A protein surface made of strands and loops poses a mixed chemical problem. Its backbone groups and charged side chains must give up water to meet a binder, and its nonpolar side chains need partners of a fitting shape. The target here, the copper chaperone PCu(A)C from Alcaligenaceae, presents such a surface.

Target sequence: MKFLKFMAVVGFQSVMAASAWADSHGNHGQQGHHASKPMSGEMVQQMPVAENVKAENCWLRLLPGSAPSAGYFLLHNNRSESVVVVAAVADAFDDVMVHQTRHENGLSRMAMVSEVPVAAGGQLEFKPGSYHLMLEKANRPVQVGDLVEVSIVLKSNERVVASCEVKPAGTLKHSAGMSH

The binder is a 64-residue minibinder with a short strand followed by four helices.

Starting sequence: QFEFELDEEQLMKNAKAIRKIAKKLLKEQGIDESKYPTVRDQAKFLLKNYPPSELQAEIKLASQ

Folding the sequences together gives this model.
Amino acid sequence: MKFLKFMAVVGFQSVMAASAWADSHGNHGQQGHHASKPMSGEMVQQMPVAENVKAENCWLRLLPGSAPSAGYFLLHNNRSESVVVVAAVADAFDDVMVHQTRHENGLSRMAMVSEVPVAAGGQLEFKPGSYHLMLEKANRPVQVGDLVEVSIVLKSNERVVASCEVKPAGTLKHSAGMSH
Amino acid sequence: QFEFELDEEQLMKNAKAIRKIAKKLLKEQGIDESKYPTVRDQAKFLLKNYPPSELQAEIKLASQ
Repeated sequence: MKFLKFMAVVGFQSVMAASAWADSHGNHGQQGHHASKPMSGEMVQQMPVAENVKAENCWLRLLPGSAPSAGYFLLHNNRSESVVVVAAVADAFDDVMVHQTRHENGLSRMAMVSEVPVAAGGQLEFKPGSYHLMLEKANRPVQVGDLVEVSIVLKSNERVVASCEVKPAGTLKHSAGMSH
Repeated sequence: QFEFELDEEQLMKNAKAIRKIAKKLLKEQGIDESKYPTVRDQAKFLLKNYPPSELQAEIKLASQ
């Protein structure tokens, strides 16, 4: 007398059900990353170049290792209506975010911002202690003296193109070196 | 809400680096150094003129 009892075969069912539905949606999770929903470089490159909105004096400060680099520029809005910066992309970096630094009670904090308005006929400087780009995940070697193309994305689905000079990590923010 | 922060007391731990960085920046901006006579005054000035992540990186470089 012997007889095996053997059980089938329970695992087959669970495989099919779990995989199909787990993939259906991440909508409720899209806010789970504080990283904004980034525009791809391909999408941005298809956007028309904005007329009468210009970026000047663009420079990137390269930090050593994997530390994020920062980007700075002066945006001129030569339109009769406000424009809104919502994102940026760079050809040498896979992740670019817009940040603002705020100061309160001897504390300096920075956080991502989703919209930066620039008044009609006005200008806005991305500078240390204010708005700046954070550039992460370099996708090619980047060295001092290189030019990196940055596209600043407007809420109108237009881009402002800047050629940004890479500066050394020890550079104190300056375009002219010694001021005299 | 915030992703990085830095305060005066963290800066004061690196007083030599703070003086070096502040002196350079004040000179480049044409600001009279006598307006920031103490290292603490210089630290406050730097906190207003850098993103905190970049200031931390500059301190590390100046301390080497």

Each round makes one edit to the binder and compares the variant with the working design, the best so far. All structures and effects are computed, not measured, and each outcome comes from comparing predicted interfaces.

Round 1 makes the edit E54→Q in helix 4. The starting design has no reliable placement on the target, so E54 has no assignable partners. The edit is predicted to strengthen binding, and the variant becomes the working design. Q54 hydrogen-bonds to target R61 and the backbone of P68, and rests against L63. An amide can donate hydrogen bonds as well as accept them, which may suit this spot better than a carboxylate.

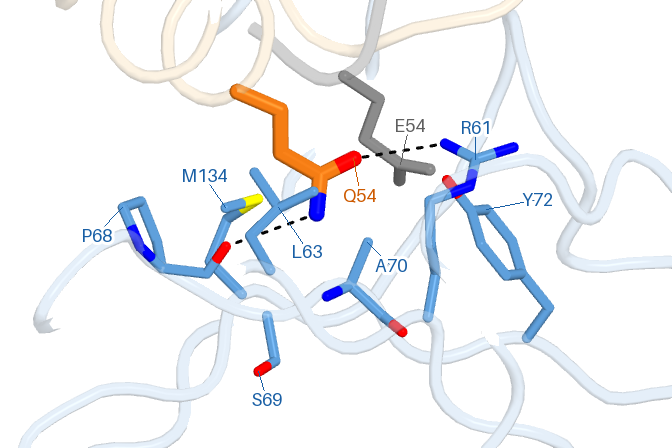
E54→Q, with the old side chain in gray, the new one in orange, and target residues including R61, L63 and P68 in blue. The close-ups each come from a single predicted structure, whose polar contacts are dashed; the discussion ignores those that don't recur across predictions.

Round 2 tries S53→F next door, where the serine lies against target M110. The variant is predicted to associate less readily than the working design. It cannot be placed with confidence, perhaps because a phenyl ring needs more room than the serine leaves.

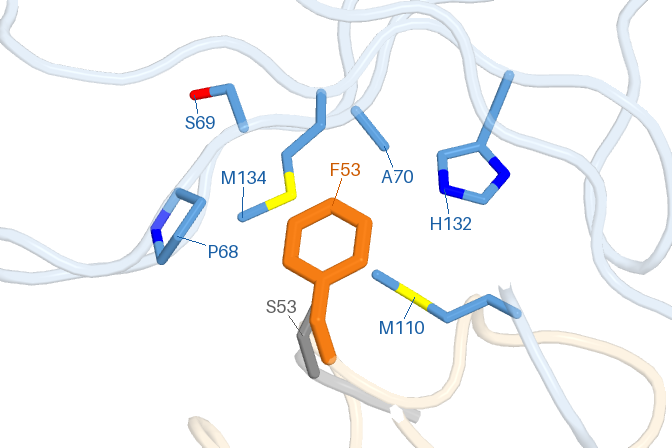
S53→F near target P68, A70, M110 and M134.

Round 3 tests E8→Q in helix 1. E8 touches target G106, and their backbones share a hydrogen bond. If the binder takes on this edit, its engagement is expected to be severely impaired. No dependable arrangement emerges. Glutamine could make the same backbone bond, so the contacts do not explain the loss.

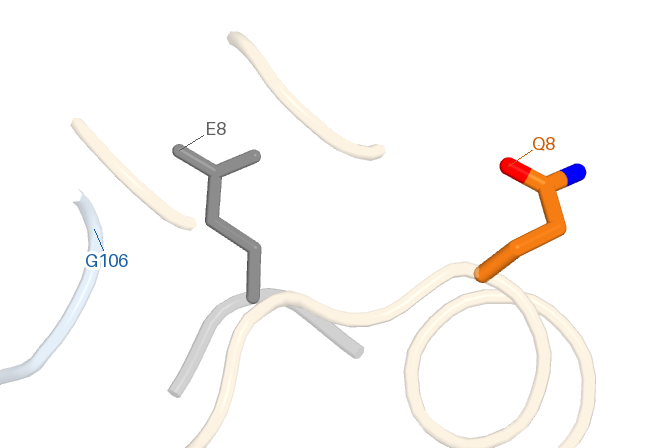
E8→Q beside target G106.

Round 4 brings E58→N to helix 4, where the glutamate leans on target L63. Following this edit, the modelled binder holds about as strongly as before, and the working design keeps E58. Asparagine also meets L63, suggesting that one polar side chain serves about as well as the other there.

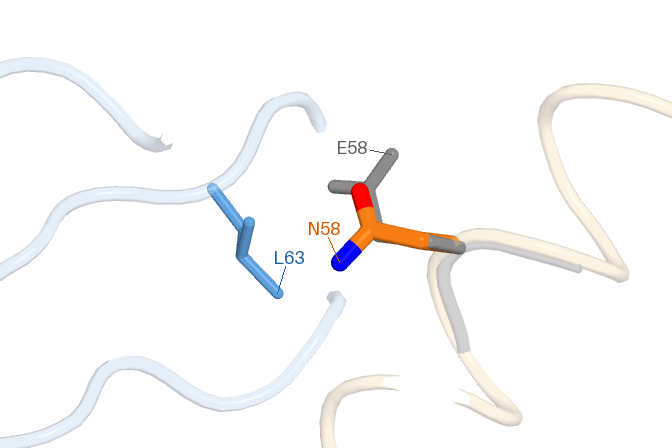
E58→N beside target L63.

Round 5 makes L47→H in helix 3. L47 sits against target S108, and its backbone hydrogen-bonds to target H103. The edit greatly weakens predicted binding. The binder's position becomes uncertain, possibly because a flat, polar ring cannot reproduce the fit of a branched hydrocarbon.

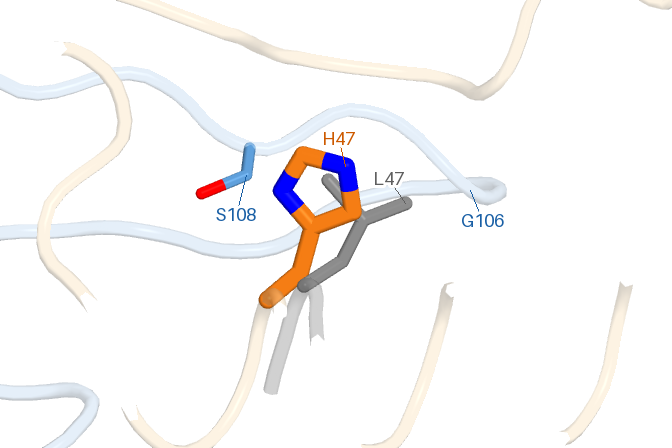
L47→H near target G106 and S108.

Round 6 tries N49→M, also in helix 3. N49 touches target L172 and hydrogen-bonds through its backbone to target R61. The computed variant associates less readily than the working design. It docks differently, with M49 against target P117, V118 and A119, so these contacts reflect a changed arrangement and are not simply additions to the old one.

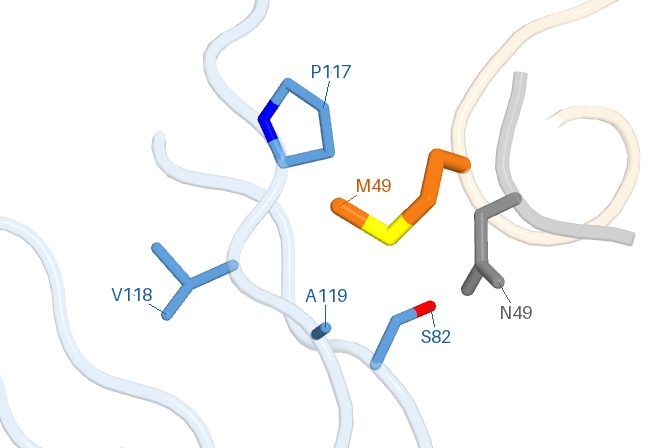
N49→M with target S82, P117, V118 and A119.

Round 7 tests D7→H in the binder's strand, where the aspartate contacts target L107. With this edit, engagement is expected to be badly impaired. The variant finds no convincing seat on the target. The short reach of aspartate, its charge, or both may matter here.

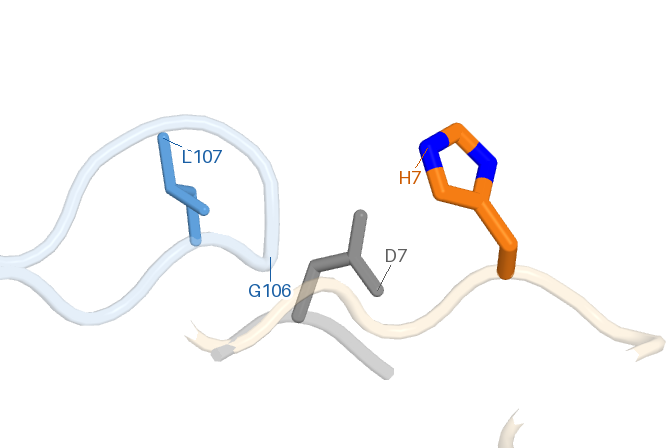
D7→H near target G106 and L107.

Round 8 makes N49→Y, again replacing the asparagine that meets target R61 and L172. Following this edit, the binder is predicted to bind far more weakly. No reliable complex results, and one plausible reading is that this position accommodates larger side chains poorly.

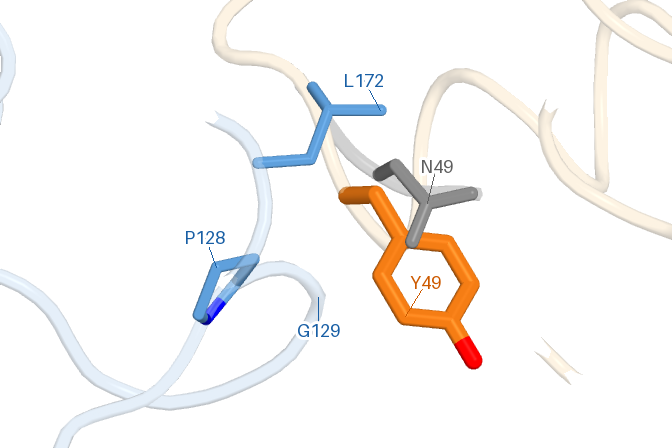
N49→Y near target P128, G129 and L172.

Round 9 tries L47→Y at the leucine that contacts target H103 and S108. The edit sharply weakens modelled binding. As with histidine, the placement is unresolved. Two different rings now fare alike, which suggests that the aliphatic shape of leucine matters, either to the interface or to the binder's own fold.

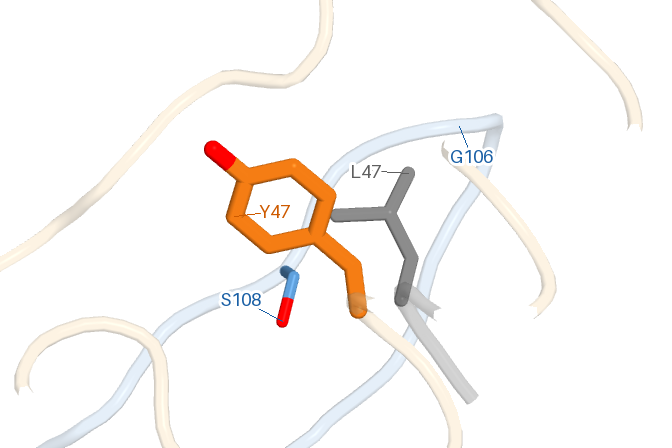
L47→Y near target G106 and S108.

Round 10 tests P51→K in the loop before helix 4. The proline nestles against target H132 and M134. This variant is predicted to associate much less readily than the working design. Its position on the target is unclear. Proline probably stiffens the loop while offering a compact nonpolar surface, and a flexible, charged lysine would do neither.

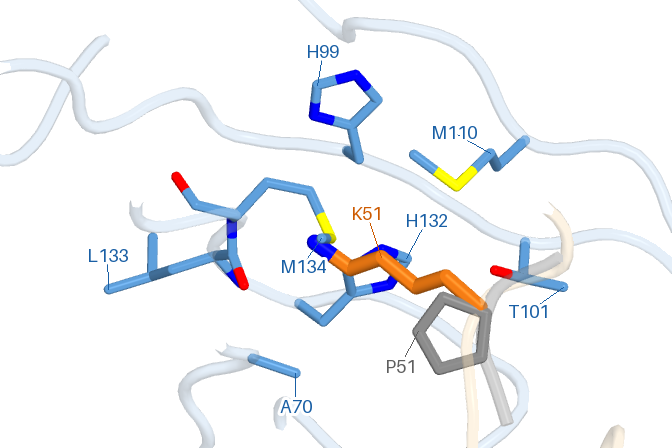
P51→K among target H99, M110, H132 and M134.

Round 11 makes E5→M in the strand. E5 lies along target R109 and forms a salt bridge with it. If the binder takes on this edit, its engagement is expected to be roughly preserved, so the working design stays as it is. M5 touches target L107 and R109, and the added packing may offset the lost charge pair.

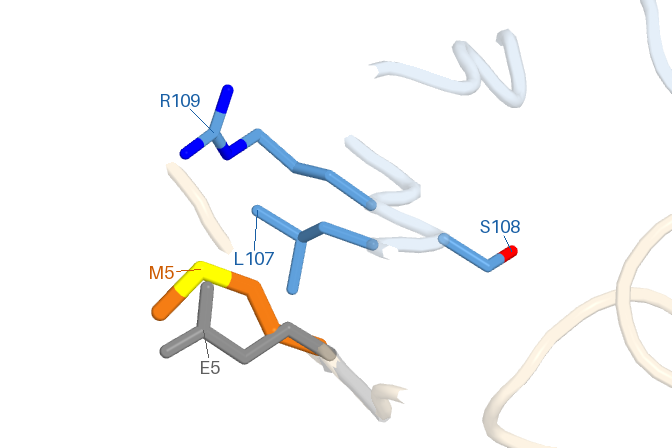
E5→M alongside target L107, S108 and R109.

Round 12 tries F4→M, also in the strand. F4 presses on target M110 and shares a backbone hydrogen bond with it. Following this edit, the binder is predicted to bind more strongly, and M4 joins Q54 in the working design. The backbone bond remains, while the packing against M110 drops away. A more flexible side chain might let the strands settle together, but the contacts alone do not account for the gain.

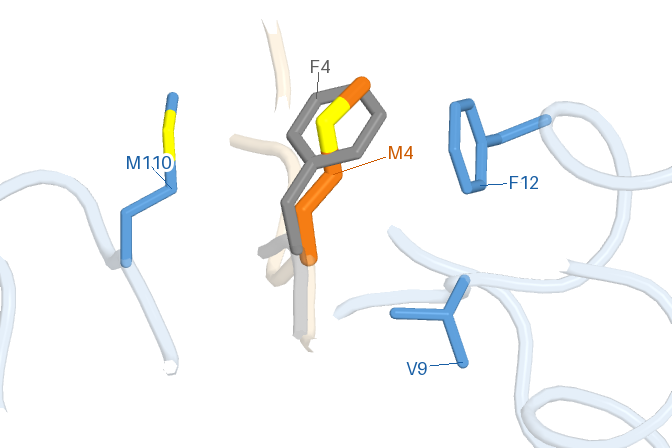
F4→M with target V9, F12 and M110.

Round 13 tests N49→H, where the asparagine touches target L172 and its backbone bonds to target R61. The edit weakens predicted binding. H49 keeps both contacts, and the backbone of binder L47 gains a hydrogen bond to target H103, so the contacts leave the loss unexplained. All three replacements are larger than asparagine, which hints at a size preference.

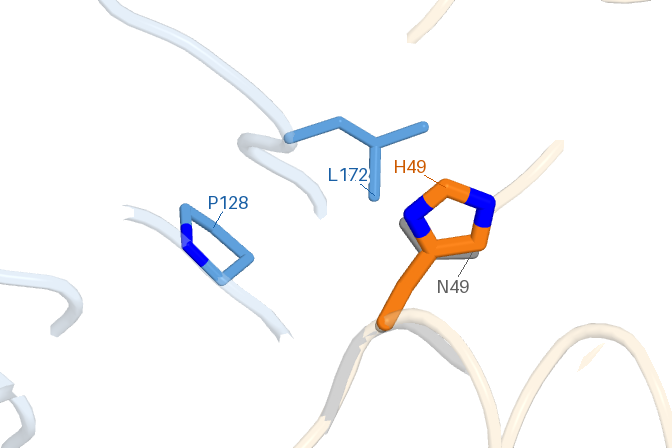
N49→H near target P128 and L172.

Round 14 makes D7→E, lengthening the side chain that meets target L107. The modelled variant associates less readily than the working design. E7 still touches L107 and keeps the negative charge. Taken with the histidine result, this suggests that the short geometry of aspartate matters and that charge alone is not enough.

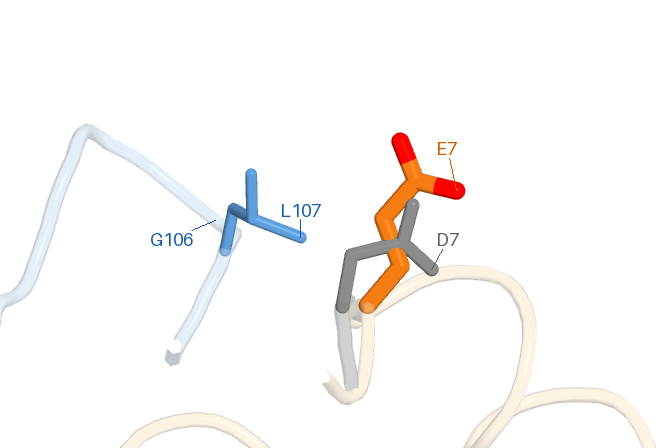
D7→E near target G106 and L107.

Round 15 tries P52→Y at the start of helix 4, where the proline spans target S108, R109 and M110. With this edit, engagement is expected to be impaired. Y52 reaches only M110, and binder S53 loses its own contact with that residue. The bulky ring probably disturbs the close fit of the helix end against the target strand.

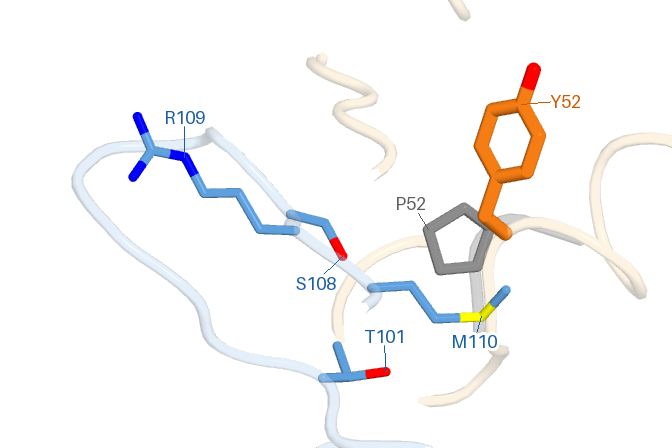
P52→Y near target T101, S108, R109 and M110.

Round 16 tests E58→L at the glutamate resting on target L63. Following this edit, the binder is predicted to bind far more strongly, and L58 enters the working design. The partner is still L63, but leucine now meets leucine. Since uncharged asparagine makes little difference in round 4, the gain likely comes from burying nonpolar surface more than from removing a charge.

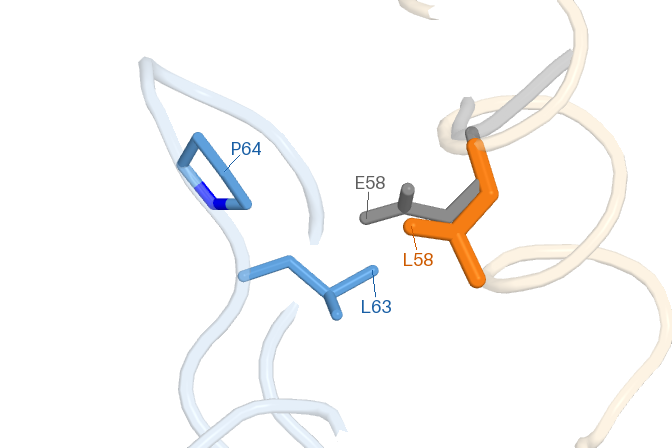
E58→L beside target L63 and P64.

Round 17 makes F2→K just ahead of the strand, where the phenylalanine lies against target R109. The edit leaves predicted binding essentially unchanged and is not carried forward. K2 only grazes target H99, M110, A111 and M112, while binder L47 picks up a contact with target S108. The ring's contact with R109 therefore appears dispensable.

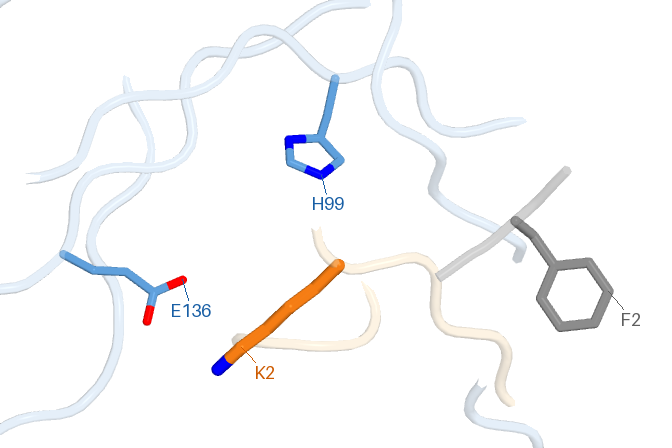
F2→K with target H99 and E136.

The best design of the series carries E54→Q, F4→M and E58→L. It has a confidently modelled interface and is predicted to bind far better than the starting design.

Final sequence: QFEMELDEEQLMKNAKAIRKIAKKLLKEQGIDESKYPTVRDQAKFLLKNYPPSQLQALIKLASQ

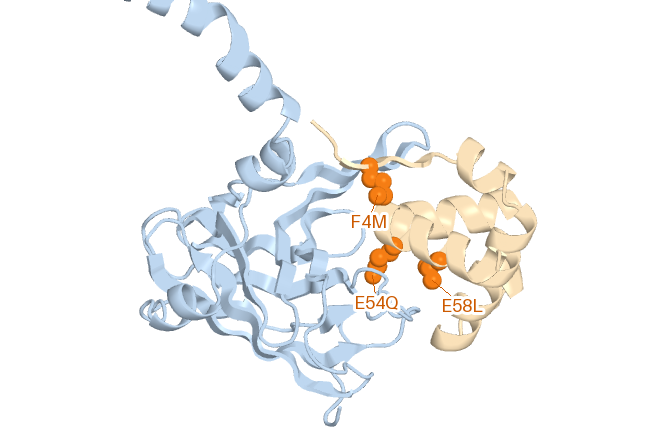
The whole final complex, with the target in pale blue, the binder in pale orange, and the side chains that differ from the start as orange spheres.

For this target, the predictions favor a binder that pairs backbone to backbone with target G106, S108 and M110, using binder positions 3, 4, 6 and 8. Along that stretch they prefer methionine to phenylalanine at 4, a short aspartate at 7, and glutamate to glutamine at 8. Positions 2 and 5 each tolerate the one replacement tried, even at the cost of a salt bridge at 5.

Around target R61 and L63, the predictions favor matched chemistry from helix 4: a hydrogen-bonding amide at binder position 54 and a nonpolar leucine at 58. In helix 3 and the turn into helix 4, they favor keeping binder L47 and the compact N49, P51, P52 and S53, the last three fitting against target S108 to M110, H132 and M134. The changes to avoid are aromatic rings at 47, 49, 52 and 53, and long, flexible side chains at 49 and 51.